Designing a nanobody against an SMI1/KNR4 family protein

The target is an SMI1/KNR4 family protein from an unclassified Ruminococcus.

Target sequence: MNIAEKYMTDMELNEPSNPLEINKTEDKLKIKFPEQYKKFLLSHNGAEGSIGENSYLVIWSIEDIISLNEEYGVFEFTPEILYFGSDGGDMAYAFDRRNSAVKIVEIPFESISVNDAVTLSDDFDDFIKLIYNR

Starting nanobody, numbered sequentially along the chain: EVQLVESGGGLVQAGGSLRLSCAASGRTSITITMGWFRQAPGKERTFVARILWRIGKTYYADSVKGRFTISRDNAKNTVYLQMNSLKPEDTAIYYCAAEWYSTLHGGTTYWGQGTQVTVSS

Co-folded model of the target and the binder:
């Protein structure tokens, strides 16, 4: 039921986000975040740590999304996606808005082409389960 | 976790050139910016140049524009500062700096140990 209680027990979890900040960020970026991602942020405004046996996960705080995407060059080179986290190494995790339904993809931070993106899941909870089980 | 290793400092005559290097190791893929600061004797540490790691955009202090060039080598996680037309007022300890992101603490700046540049008349 609660994805964090099941799969994120070894991670550091931030305090809940401000709901108004989520809405402001959606409006400014002209994106509708997946509902499961917003539900996660309302409980934990970011997270970082080991997940499952083999993985590390970083989920960014909502206040940092716009500035980090700008500084990582997303708006210039791959505006069809939006980073929301990473594996703590070379891979970014992102929302892919090329289709009517937002999907979750992974893409190397060094990439300048959306063709390098690999689809991981259709929603946030399945994304977490996938990373946990890797 | 991240280490910054500076090199390339030394003594040079006015009008000469030096090239500083700063190699980063550890979790460098989360680096937002790298850059250089300097501290002259008796003064505060001041900005010299920085580069946004992903997009390569560069920024310079007015006092070094046209004389200094910051660049990066993607494969080596290294930033360089090419210093040309050096003046005695460029004499300082030059510090490499890197900024990266932690969800728990936001942006974090790490500093190298510094390398001395001395420009003689």

All structures and binding effects here are computed, not measured, and may be mistaken.

The first design changes Thr103 and Leu104 in the nanobody's CDR3 to Tyr, and computed binding goes down. Thr103 lies against target Gly46 and Ala47, with backbone hydrogen bonds to Asn14 and Glu48, while Leu104 touches target Glu12. Two aromatic rings may be too bulky here, but the variant has no reliable pose to confirm this. The starting nanobody remains the baseline.

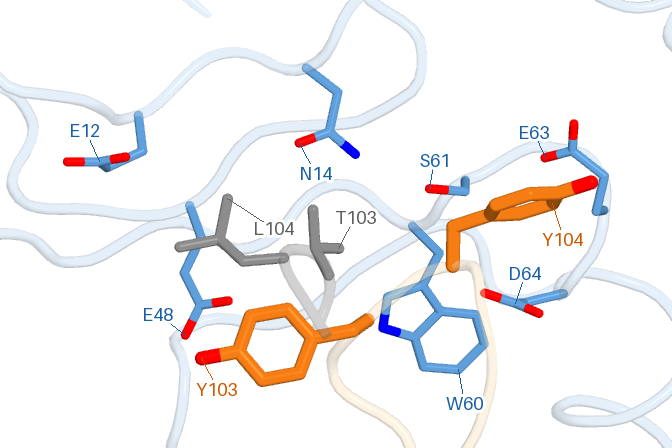
Thr103 and Leu104 to Tyr, overlaid on the earlier pose, with old side chains gray, new ones orange, and target residues, including Glu12, Asn14 and Glu48, blue. Here and below, any dashes link polar atoms that lie close in one sampled model; the description keeps to bonds found in a majority of the models.

Changing CDR3 Tyr101 to Phe is computed to be unfavorable. Tyrosine rests against target Trp60, Asp64 and Leu68 and hydrogen-bonds to Asp64 and the Ser61 backbone. Phenylalanine lacks only the hydroxyl, yet the nanobody can no longer be placed confidently, suggesting that this group helps anchor the ring.

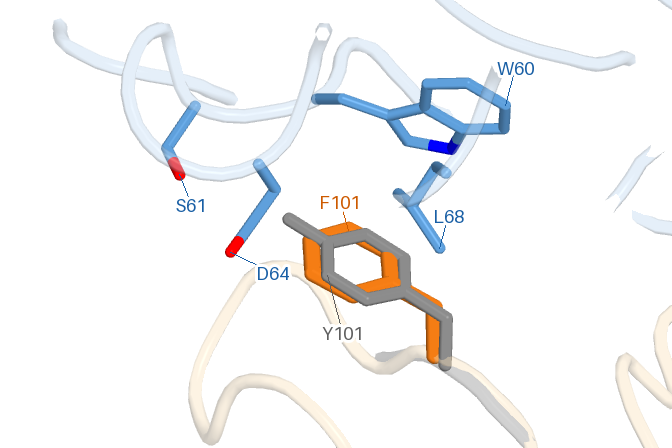
Tyr101 to Phe beside target Trp60, Ser61, Asp64 and Leu68.

With Arg27 to Gly in CDR1, plus Tyr101 to Met and Leu104 to Asp, predicted binding is weaker. The design removes the ring at 101 and the arginine that hydrogen-bonds to the target's Gly88 backbone. Aspartate might also repel target Glu12, although the new contacts are uncertain.

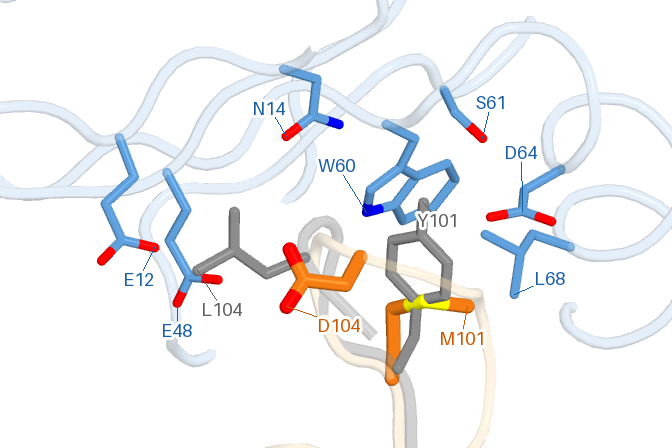
Tyr101 to Met and Leu104 to Asp, with target Glu12, Trp60, Asp64 and Leu68.

Pairing Ser29 to Asp with Ile30 to Val in CDR1 is inferior by the score. Ser29 hydrogen-bonds to the target's Gly89 backbone and touches Asp90, while the Ile30 backbone bonds to target Tyr72. No dependable pose emerges, but repulsion between the two aspartates is plausible.

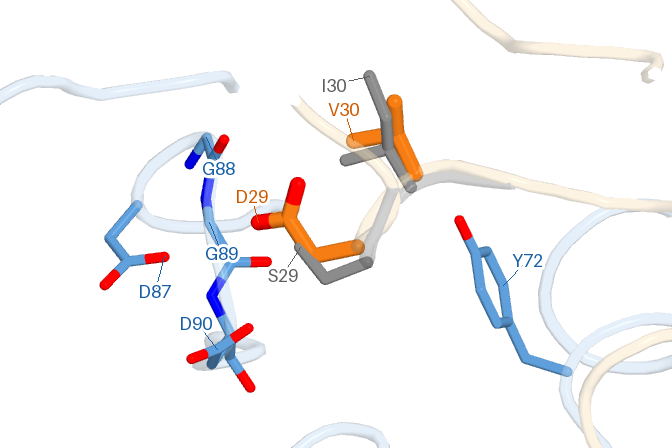
Ser29 to Asp and Ile30 to Val, overlaid on the earlier pose near target Tyr72, Gly89 and Asp90.

The next design combines Ser29 to Gly, Ile32 to Pro and Ser102 to Asn, and computed binding drops. In the baseline, CDR1 Ile32 meets target Leu68 and Glu71, and CDR3 Ser102 hydrogen-bonds to target Glu48. Glycine loosens a backbone and proline restricts it, so CDR1 may change shape, though the model is too uncertain to tell.

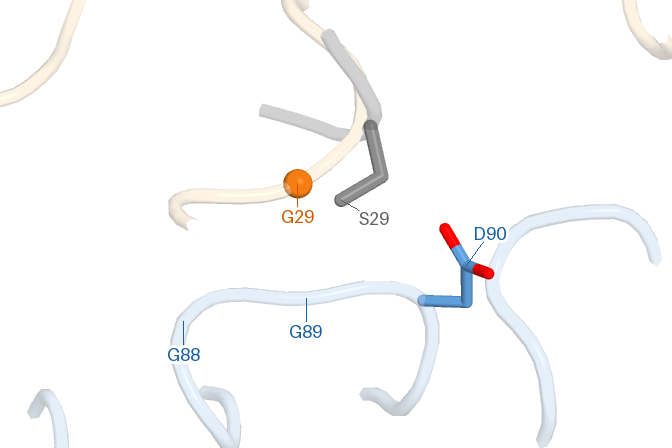
Ser29 to Gly beside target Gly88, Gly89 and Asp90.

Together, Arg27 to Lys, Ile55 to Tyr and Tyr101 to His weaken predicted binding. CDR2 Ile55 sits against target Gly73 and Phe77, where tyrosine could be crowded, and histidine may not reach the hydrogen-bond partners of Tyr101. Without a trustworthy pose, both explanations are tentative.

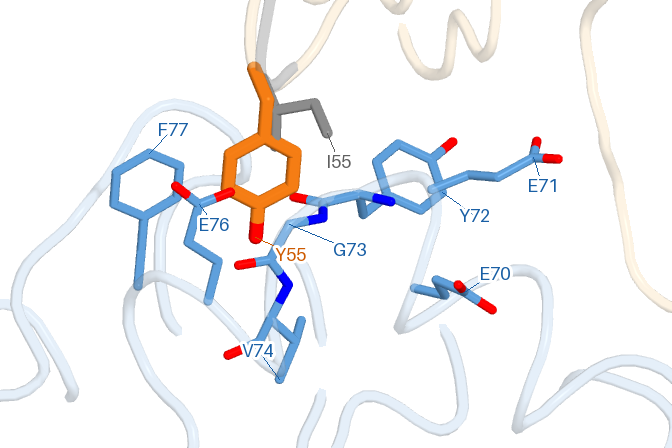
Ile55 to Tyr, overlaid on the earlier pose near target Gly73, Glu76 and Phe77.

A design with Ser29 to Arg, Arg54 to Ile and Tyr101 to Val is computed to be unfavorable. CDR2 Arg54 lies along target Tyr72 and Phe109 and hydrogen-bonds to the Phe109 backbone. Isoleucine has no side-chain donor, and valine lacks the ring and hydroxyl of Tyr101. Either loss could matter, but the new arrangement is unresolved.

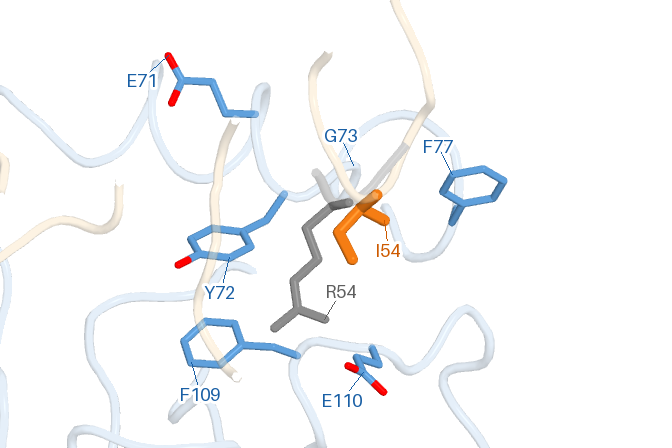
Arg54 to Ile, with target Tyr72, Phe77 and Phe109.

When Arg54 to Lys accompanies Gly107 to Ile, computed binding goes up. Lysine keeps the contacts with target Tyr72 and Phe109, forms a salt bridge with Asp90 and hydrogen-bonds to the Gly89 backbone. In CDR3, Ile107 reaches target Leu68, whereas glycine has no steady contact. Charge pairing and added hydrophobic contact may both help.

Elsewhere, nanobody Lys57 gains a salt bridge to target Glu76. The design improves even though nanobody Glu99 approaches the like-charged target Glu71 and some hydrogen bonds disappear, including that from Tyr101 to target Asp64. It becomes the baseline.

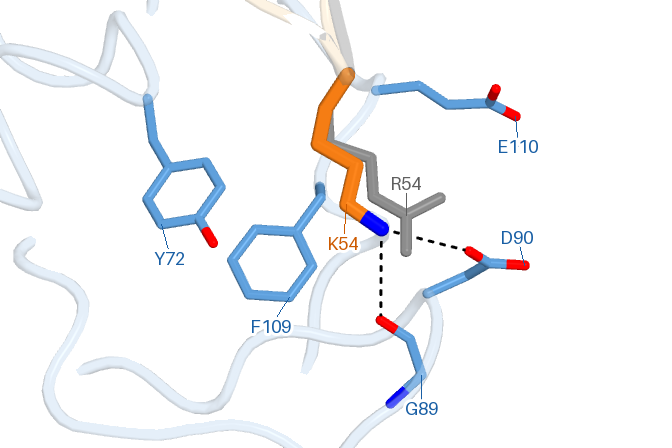
Arg54 to Lys, with the old nanobody overlaid on the new pose near target Tyr72, Asp90 and Phe109.

Introducing Ile32 to Arg and Tyr101 to Met makes predicted binding much weaker. Ile32 touches target Leu68, Glu71 and Tyr72, and Tyr101 now also reaches target Val58. The variant has no clear placement, but the result fits the earlier losses in designs lacking Tyr101.

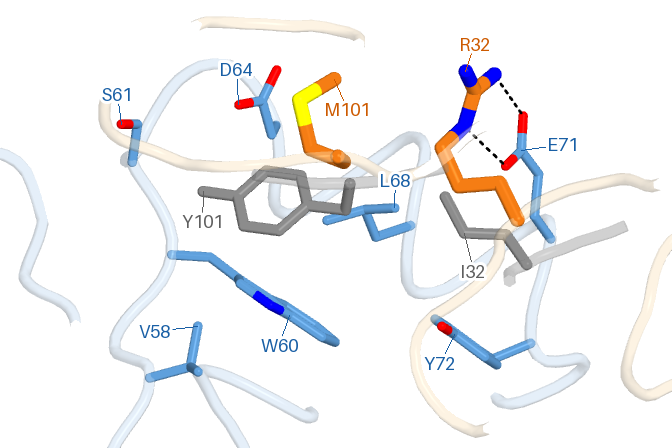
Ile32 to Arg and Tyr101 to Met, with target Trp60, Asp64, Leu68 and Tyr72.

In CDR2, Ile55 to Val with Lys57 to Ser is superior by the score. The smaller valine preserves the hydrophobic contacts with target Phe77 and Ile112, while serine replaces the salt bridge to target Glu76 with a hydrogen bond. These contacts do not clearly explain the gain. Both substitutions join the baseline.

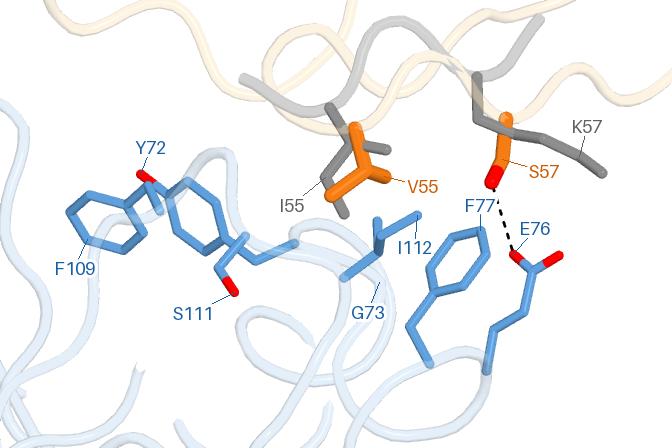
Ile55 to Val and Lys57 to Ser beside target Glu76, Phe77 and Ile112.

With Lys54 to Arg, Trp100 to Val and Thr103 to Ala, computed binding goes down sharply. Arginine hydrogen-bonds to target Thr78, Tyr83 and nearby backbone, but the Asp90 salt bridge is lost, as is the bond from nanobody Ser57 to target Glu76. Ala103 keeps its backbone bonds but loses threonine's side-chain bond to target Glu48. Neither residue at CDR3 position 100 steadily touches the target. The new hydrogen bonds may not repay these losses, though no single substitution can be blamed.

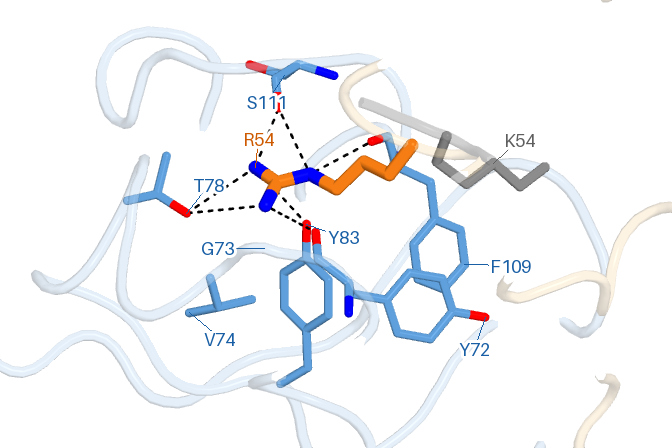
Lys54 to Arg among target Tyr72, Thr78, Tyr83, Phe109 and Ser111.

Combining Ile32 to Tyr, Lys54 to Val and Val55 to Gln is far inferior by the score. Valine cannot pair with target Asp90, glutamine is polar where target Phe77 and Ile112 are hydrophobic, and tyrosine adds bulk facing the target helix around Glu71. Any of these could contribute, and the resulting pose is unreliable.

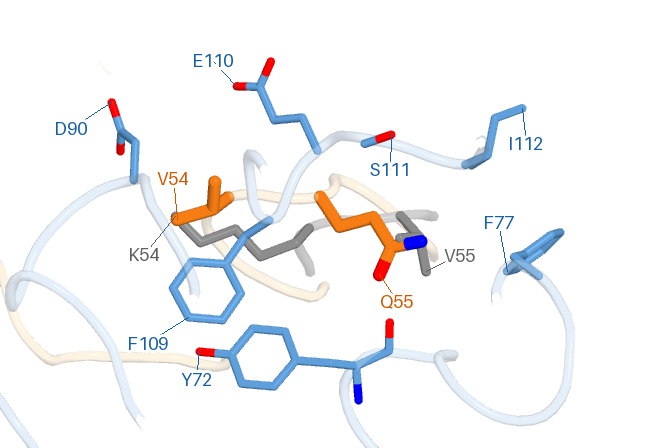
Lys54 to Val and Val55 to Gln, with target Phe77, Asp90, Phe109 and Ile112.

On its own, Ile32 to Ala is computed to be strongly unfavorable. It trims the side chain that meets target Leu68, Glu71 and Tyr72, and the nanobody's placement becomes uncertain. This baseline may rely on that bulk to support CDR1 against the helix.

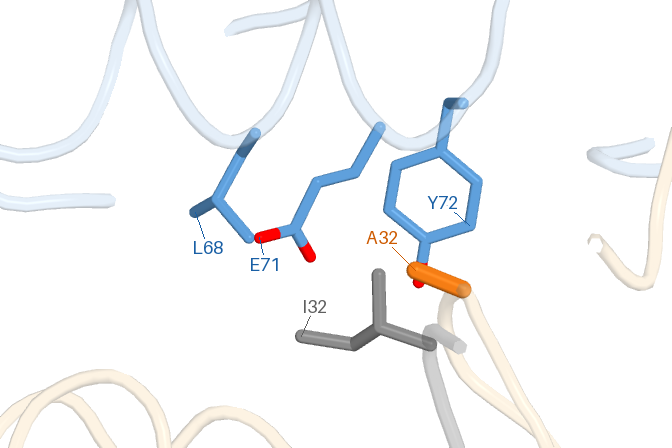
Ile32 to Ala beside target Leu68, Glu71 and Tyr72.

After changing Thr31 to Ile in CDR1, predicted binding is stronger. Neither residue has a steady target contact, so the contacts offer no explanation, though an effect on loop shape is possible. Ile31 is carried forward.

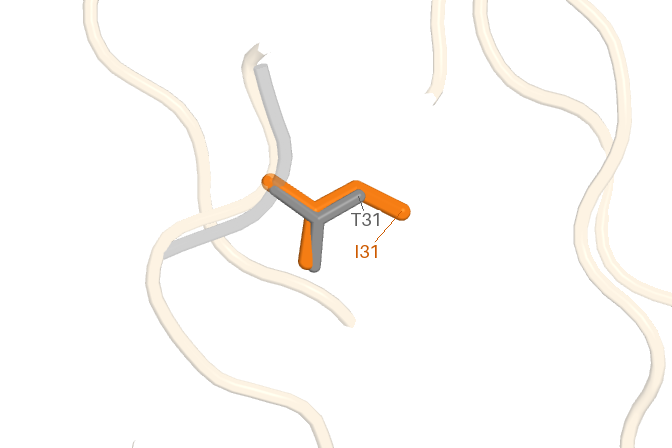
Thr31 to Ile, with no target residue close enough to draw.

Adding Ile32 to Ala, Trp100 to Thr and Thr103 to Ala is computed to be favorable. Ala32 still touches target Tyr72 but leaves Glu71, Ala103 retains the backbone bonds to target Asn14 and Glu48, and position 100 again has no steady contact. Nanobody Arg27 gains a salt bridge to target Glu48, and Ser29 a hydrogen bond to the target's Gly88 backbone. Both alanines appear in earlier, much poorer designs, so their effect probably depends on their surroundings, perhaps Ile31 or Thr100. All three substitutions are kept.

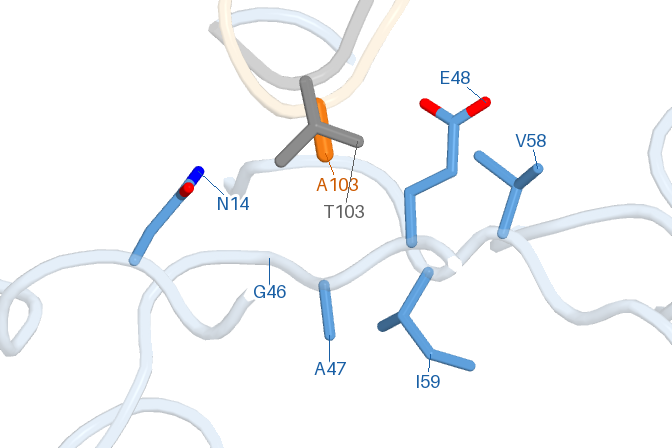
Thr103 to Ala near target Asn14, Ala47 and Glu48.

This design is the best overall, with a confidently modelled interface and far stronger predicted binding than the start. It carries Thr31 to Ile, Ile32 to Ala, Arg54 to Lys, Ile55 to Val, Lys57 to Ser, Trp100 to Thr, Thr103 to Ala and Gly107 to Ile.

Final nanobody: EVQLVESGGGLVQAGGSLRLSCAASGRTSIIATMGWFRQAPGKERTFVARILWKVGSTYYADSVKGRFTISRDNAKNTVYLQMNSLKPEDTAIYYCAAETYSALHGITTYWGQGTQVTVSS

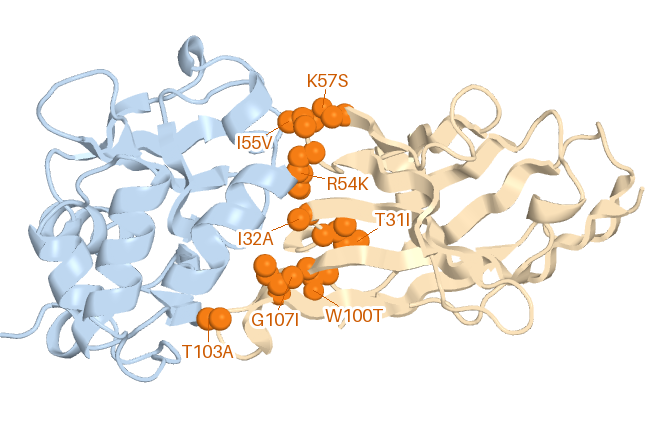
The final complex, with the target pale blue, the nanobody pale orange and the substituted side chains as orange spheres.

Against this target, the predictions favor a CDR3 with tyrosine at 101, supplying a ring for target Trp60 and Leu68 and a hydroxyl for the Ser61 backbone. They also favor a small residue at 103, whose backbone meets target Asn14 and Glu48, and a hydrophobic one at 107 beside target Leu68. The preferred CDR2 has lysine at 54 for target Tyr72, Phe109 and Asp90, a compact hydrophobic residue at 55 for target Phe77 and Ile112, and serine at 57 for target Glu76. In CDR1, Arg27 and Ser29 provide polar contacts, and Ile31 seems to help indirectly.

The predictions disfavor replacing Tyr101 or shrinking position 32 in isolation. Aspartate at 29, glutamine or tyrosine at 55, and aromatic rings at 103 and 104 also look worth avoiding, although, like most of these preferences, that advice rests on substitutions tested in combination.